Mutating an antibody Fv against an Actinoplanes anti-sigma factor antagonist

The target, an anti-sigma factor antagonist from Actinoplanes: MEVVQDRVGDEGYAADSTRITVHAMGGASVVRIIGDLDLAVADRLRTTLEPAIARCPWVIVDLGRAGAVDSVGLGVLVAARQAARRKDGDVLLAATPPFVTSVLRAARLDAVFTTFDTVPRAITFALARG

The starting Fv: VH: EVQLVQSGAEVKKPGASVKVSCKASGYTVTYVLIYWVRQAPGQGLEWIGEIDPWDGRTNFNEKFKSRATLTVDTSTSTAYLELSSLRSEDTAVYYCARDIIDYYWGQGTLVTVSS VL: DIQMTQSPSSLSASVGDRVTITCKASQNKYSLLAWFQQKPGKAPKGLIYSATRLQSGVPSRFSGSGSGTDFTLTISSLQPEDFATYYCQQLYSKPYTFGQGTKVEIK

The two are predicted to dock like this:
Amino acid sequence: MEVVQDRVGDEGYAADSTRITVHAMGGASVVRIIGDLDLAVADRLRTTLEPAIARCPWVIVDLGRAGAVDSVGLGVLVAARQAARRKDGDVLLAATPPFVTSVLRAARLDAVFTTFDTVPRAITFALARG
Amino acid sequence: EVQLVQSGAEVKKPGASVKVSCKASGYTVTYVLIYWVRQAPGQGLEWIGEIDPWDGRTNFNEKFKSRATLTVDTSTSTAYLELSSLRSEDTAVYYCARDIIDYYWGQGTLVTVSS
Amino acid sequence: DIQMTQSPSSLSASVGDRVTITCKASQNKYSLLAWFQQKPGKAPKGLIYSATRLQSGVPSRFSGSGSGTDFTLTISSLQPEDFATYYCQQLYSKPYTFGQGTKVEIK
Repeated sequence: MEVVQDRVGDEGYAADSTRITVHAMGGASVVRIIGDLDLAVADRLRTTLEPAIARCPWVIVDLGRAGAVDSVGLGVLVAARQAARRKDGDVLLAATPPFVTSVLRAARLDAVFTTFDTVPRAITFALARG
Repeated sequence: EVQLVQSGAEVKKPGASVKVSCKASGYTVTYVLIYWVRQAPGQGLEWIGEIDPWDGRTNFNEKFKSRATLTVDTSTSTAYLELSSLRSEDTAVYYCARDIIDYYWGQGTLVTVSS
Repeated sequence: DIQMTQSPSSLSASVGDRVTITCKASQNKYSLLAWFQQKPGKAPKGLIYSATRLQSGVPSRFSGSGSGTDFTLTISSLQPEDFATYYCQQLYSKPYTFGQGTKVEIK
């Protein structure tokens, strides 16, 4: 089963240029991000991740085209992971840029998230466990 | 059904370039990376690189990075490998494969580089 | 680069035999390893993903086991169509290297 959600300017406002798409992959969902993960995006990221986790507790967040990530964006990811873990799933990070890896380390979250080089690696991990 | 159908055999001179195509069908191409592998006669398999059709990002084996180009045309669901500055050592069968469960491979494209 | 070592490099077996092929990775995590079958003149065919999971349409006589860095492909009762070369591939860290192959020949 496959669900694609590509929302460029879908909220009808100019403050948020980040694109978020969702692709359902049977026993996992891939959430792909182009742009910043910050306060401007936080509500949209949360309302994307919450239904994805409700549908299936294995969620992969593709950070390969992510821009800046601040404490608000990280907070949304942590909360999503906690929700997924309560359902015996996880939020996995894929294609994490070096600067995001540094942000995770500085926040002492580098051991909290399981990370992968690429989206297919994370999908394979999730599907093998789901 | 999932299929990867590659272009036909090529004969090239040293120093030339080759472009191999790989047409995917039976699945949504944008969700799944395509990777390329080659096999010299009587030899094992060597990973060349991969492309994510969603945004065109690529990863390469460093051995090939300076000579290899990977592209995808999502409107035709066709991936391409271009290898430049060919040498006789590049004589091999070149395969495309989708990079996820269930793994499917193209039929292979023989590239012969001879003087 | 991650080194992949298969054992044995070749073996001879009869129809009905139990065949075991091993693959040792210098490094792996999360069991990111696949097994492929290749017959002469043909493309590789996927058998196993994530070290232990059978690909769709692959006969149940094939199984994968192992974790960490030591992995095994088993064919419980060899069939005539199973005479081929088998490769493991690590998919943990690029370049995504293959083992050197194990040729399974008819005795």

The site covers a helix near the target's C-terminus (V119 to R129), the loop before it (F113 to T118), and neighboring strand and loop residues, including H23, M25, V30, R32, D62 and R65. Heavy and light chain residues carry H: and L:, target residues have no prefix, and numbering runs sequentially along each chain. Nothing here is measured: the structures are computed, and each mutation's effect is inferred from the modelled interface.

The first candidate is L:L32Q, and with it in place, predicted binding falls steeply. In the starting design, this CDR-L1 leucine rests against F116, while the variant has no reliable pose. A polar amide is probably a poor partner for that aromatic ring.

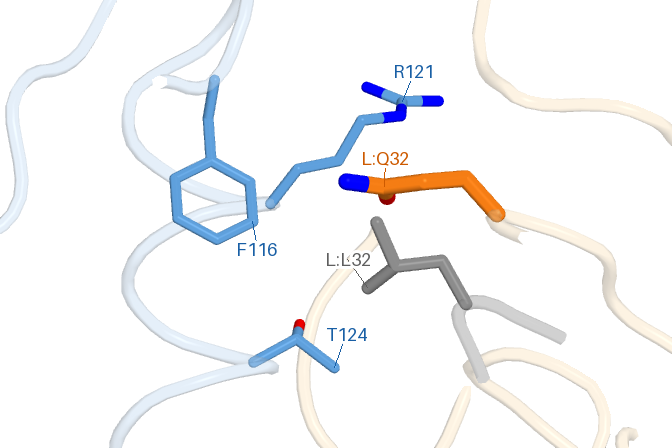
L:L32Q near F116, R121 and T124, with the old side chain gray, the new one orange and target residues blue. These views use one predicted model apiece and draw its polar contacts as dashes; the description keeps to bonds found in a majority of the models.

Carrying H:D55E and H:I101L, the binder is predicted to bind far worse than the current lead, still the starting design. H:D55 in CDR-H2 has a salt bridge and a backbone hydrogen bond with R65, and H:I101 in CDR-H3 leans on L127. Both swaps keep the chemistry but alter reach or branching. The model cannot place the variant with confidence, and either mutation could be responsible.

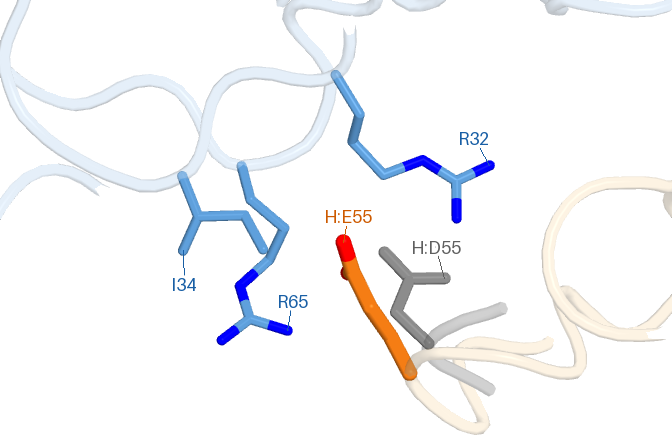
H:D55E with R32, I34 and R65.

Where L:L32I is made, predicted affinity drops sharply, and no dependable pose emerges. Isoleucine is as hydrophobic as leucine but branches closer to the backbone, so the contact with F116 seems to depend on shape too.

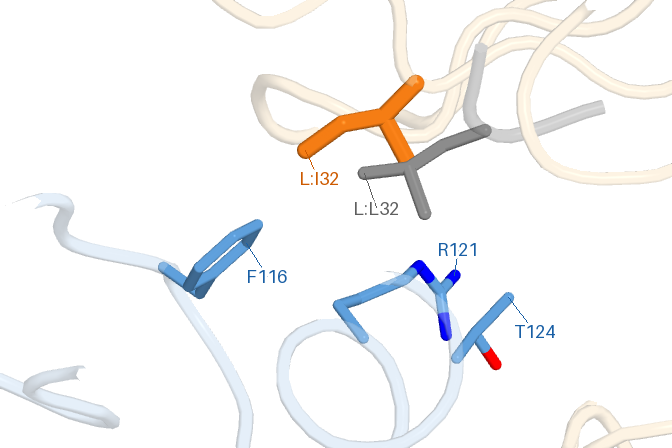
L:L32I with F116, R121 and T124.

With L:L32N, the modelled association seems to deteriorate badly, again leaving the pose uncertain. Asparagine roughly shares leucine's outline but is polar. Taken together, the substitutions here suggest that F116 wants both leucine's shape and its nonpolar surface.

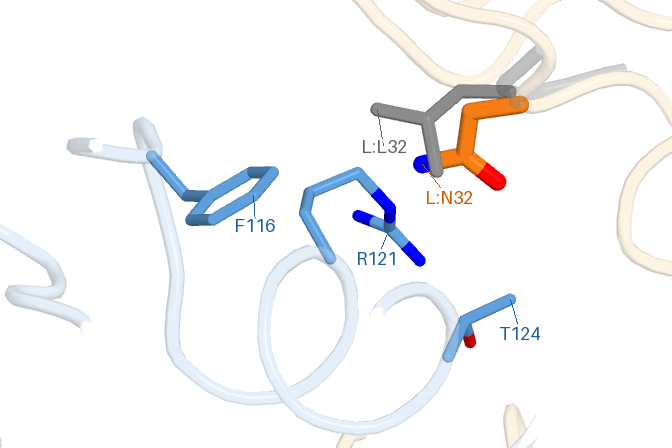
L:L32N laid onto the earlier design's pose, with F116, R121 and T124.

With L:K94R in place, predicted binding falls a long way. This CDR-L3 lysine only grazes D117, and arginine keeps its positive charge, yet the variant finds no convincing pose. So faint a contact does not explain the loss.

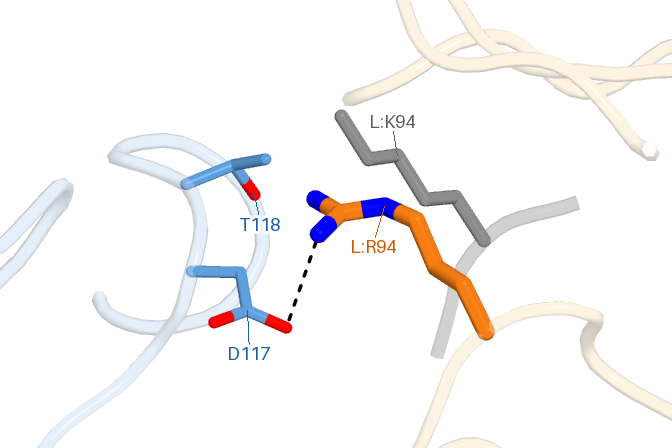
L:K94R with D117 and T118.

Carrying H:I100M, the binder is expected to bind much worse than the current lead. The CDR-H3 isoleucine sits against I123 on the helix, whereas the methionine variant cannot be placed reliably. A longer, more flexible chain may fit there less snugly than a branched one.

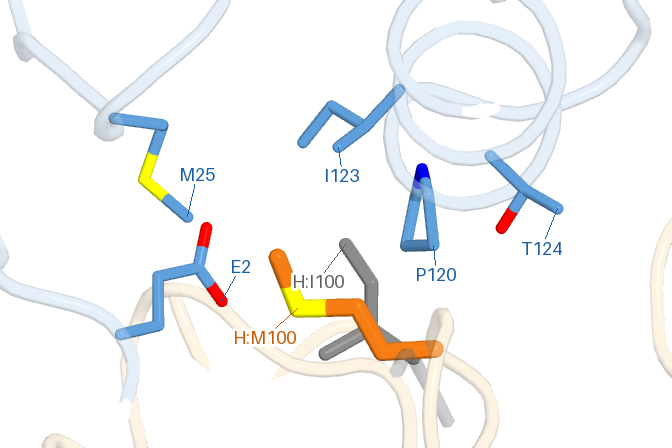
H:I100M with E2, M25, P120, I123 and T124.

Where H:D52E and H:I100L are made together, predicted affinity climbs. In CDR-H2, H:D52 has a salt bridge to R32 but lies near the like-charged D62. The glutamate gives up both and settles against T118. H:L100 keeps I123 and adds P120. Nearby, H:Y31 trades its hydrogen bond to H23 for packing against V30, V119 and I123, while H:W54 loses I34. Broader nonpolar contact and less repulsion could both help, though neither mutation can be credited alone. The pair carries forward as the current lead.

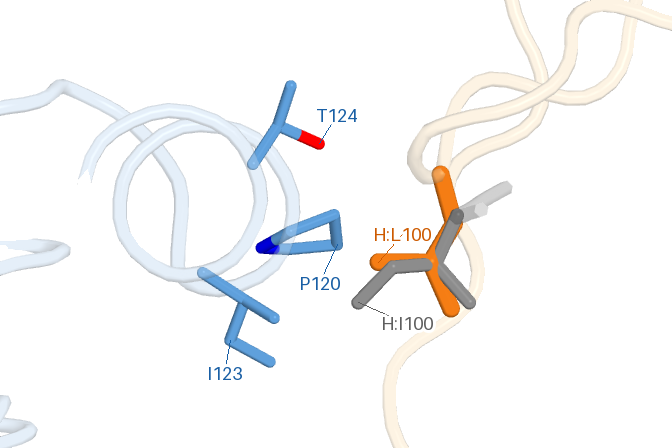
H:I100L with P120, I123 and T124.

With H:N59S, the modelled association seems to weaken greatly. This CDR-H2 asparagine merely brushes D117 and T118, but shortening it to serine leaves no trustworthy pose. The contacts offer no clear reason.

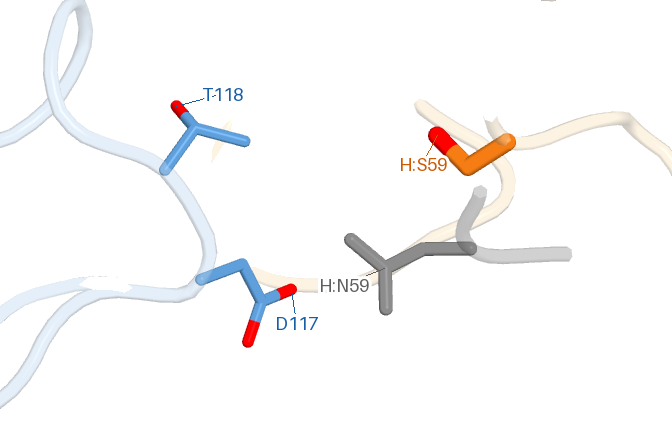
H:N59S with D117 and T118.

With L:Y30F in place, predicted binding falls. The CDR-L1 ring lies against T114 and F125 with or without its hydroxyl. The visible loss is in the other chain, where H:Y31 comes away from V30, V119 and I123. Removing the hydroxyl may shift how the whole Fv sits.

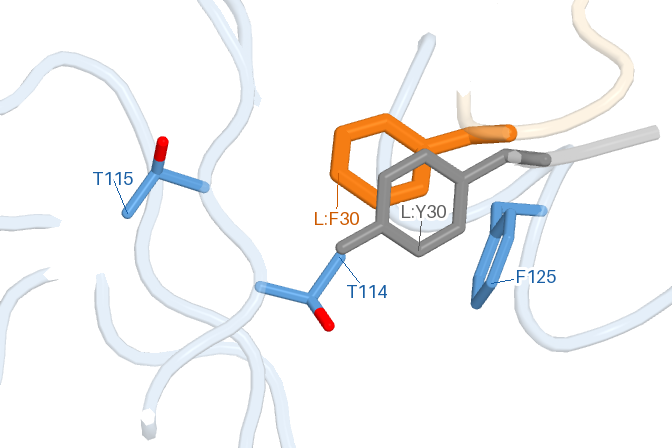
L:Y30F with T114, T115 and F125.

Carrying L:S50Y, the binder is predicted to bind far worse than the current lead. The small CDR-L2 serine hydrogen-bonds to R129, and the tyrosine variant has no credible pose. A bulky ring plausibly breaks that bond and crowds the end of the helix.

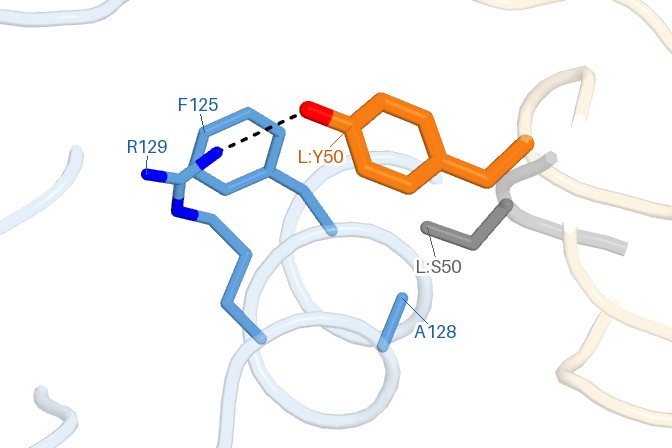
L:S50Y with F125, A128 and R129.

Where H:N59D is made, predicted affinity plunges and the pose becomes uncertain. A negative charge beside D117 could be unwelcome, but neutral serine fares badly too. Something particular to asparagine, perhaps support for its own loop, would account for both results.

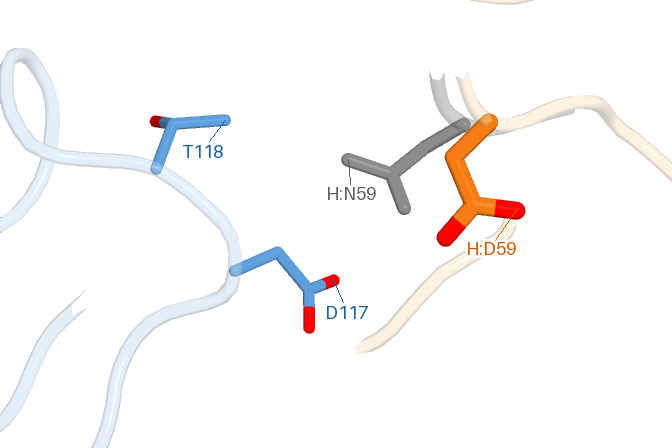
H:N59D laid onto the earlier design's pose, with D117 and T118.

With H:Y31F, the modelled association seems to improve. In the current lead, this CDR-H1 tyrosine contacts V30, V119 and I123 and hydrogen-bonds to R32. Phenylalanine lets go of R32, keeps the other contacts and adds H23 and M25. This largely hydrophobic patch apparently prefers a plain ring, even though H:D55 now sits near the like-charged D62. The mutation joins the current lead.

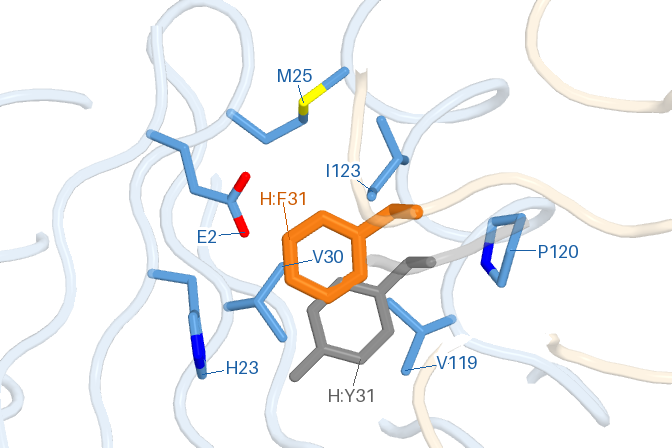
H:Y31F with E2, H23, M25, V30, V119, P120 and I123.

With H:D99E in place, predicted binding rises substantially. Both acids at this CDR-H3 position form a salt bridge with R121, so the extra methylene may simply allow better geometry. The surroundings adjust too: L:Y30 gains a backbone hydrogen bond with R129, H:L33 and L:L32 come off R121, L:L32 also leaves F125, and H:E50 ends up near the like-charged D117. This candidate becomes the current lead.

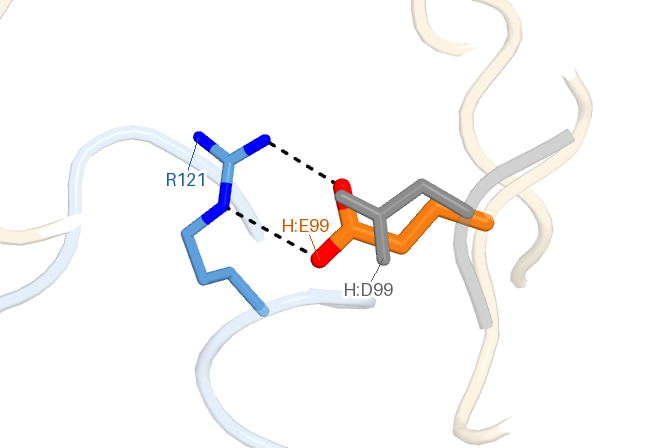
H:D99E with R121.

Carrying H:F31P and H:R57F, the binder is expected to bind much worse than the current lead. Proline keeps M25, V119 and I123 and picks up P120, but loses H23 and V30. In CDR-H2, phenylalanine exchanges H:R57's salt bridge to D62 and its packing on R65 for a contact with G64. H:W54 also loses R32. A less well filled patch and a missing charge pair are both plausible causes, and this candidate cannot separate them.

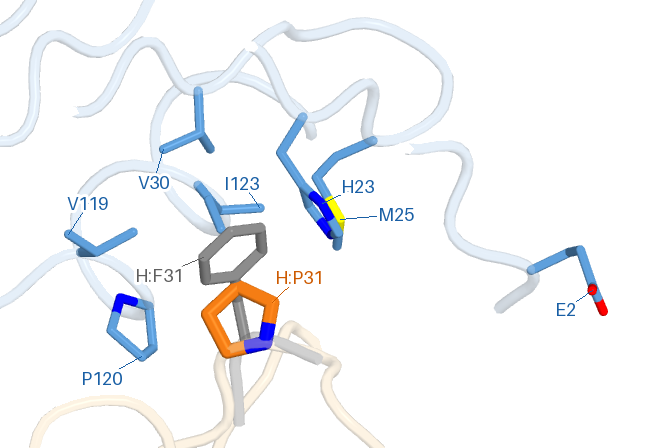
H:F31P with E2, H23, M25, V30, V119, P120 and I123.

Where H:W54E is made, predicted affinity is roughly preserved. The CDR-H2 tryptophan lies against R32, and glutamate keeps that contact while adding a salt bridge. H:V29 also meets Q5, and H:T30 hydrogen-bonds to it. The new polar contacts may only offset the loss of the large ring, and the current lead keeps its tryptophan.

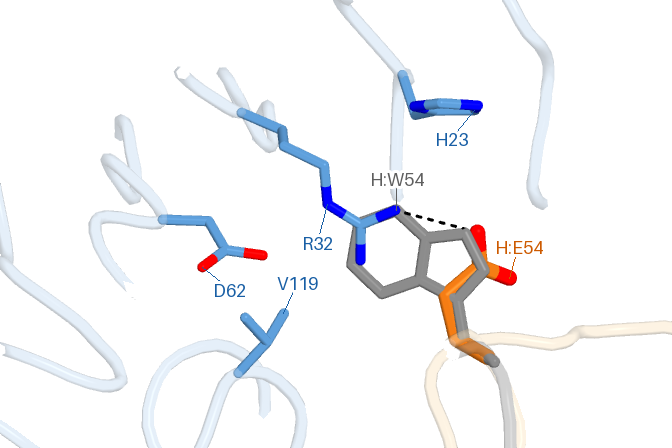
H:W54E with H23, R32, D62 and V119.

The best design overall carries H:Y31F, H:D52E, H:D99E and H:I100L, with an unchanged light chain. Its interface is modelled with confidence, and it is predicted to bind far better than the start.

Its sequence: VH: EVQLVQSGAEVKKPGASVKVSCKASGYTVTFVLIYWVRQAPGQGLEWIGEIEPWDGRTNFNEKFKSRATLTVDTSTSTAYLELSSLRSEDTAVYYCARELIDYYWGQGTLVTVSS VL: DIQMTQSPSSLSASVGDRVTITCKASQNKYSLLAWFQQKPGKAPKGLIYSATRLQSGVPSRFSGSGSGTDFTLTISSLQPEDFATYYCQQLYSKPYTFGQGTKVEIK

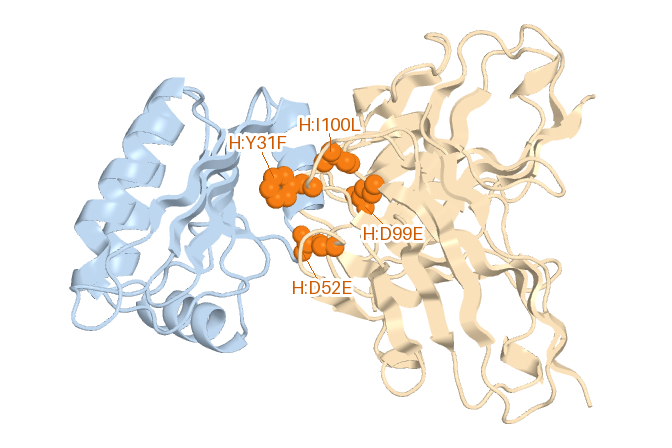
The whole final complex, with the target pale blue, the binder pale orange and side chains that differ from the start as orange spheres.

For this target, the predictions favor hydrophobic contact along the helix and neighboring strands, supported by well-placed charges. H:31 does best as phenylalanine against H23, M25, V30, V119 and I123. H:99 wants glutamate for R121, which H:E50, L:L91 and L:Y96 also engage. Leucine at H:100 over P120 and I123 is favored as a pair with glutamate at H:52, which meets T118, P120 and the backbone of V119. H:D55 and H:R57 supply opposite charges for R32, R65 and D62, and H:I101 covers L127, though none of these is tested alone. H:54 accepts either tryptophan or glutamate beside R32.

On the light chain, the predictions favor keeping leucine at L:32 for F116, tyrosine at L:30 for T114 and F125, and a small serine at L:50. They argue against polar or differently branched residues at L:32, a bulky ring at L:50, methionine at H:100, and the pairs H:D55E with H:I101L and H:F31P with H:R57F. They also warn against assuming that a faint contact marks a free position, since even mild changes to H:N59 and L:K94 cost a great deal of predicted binding.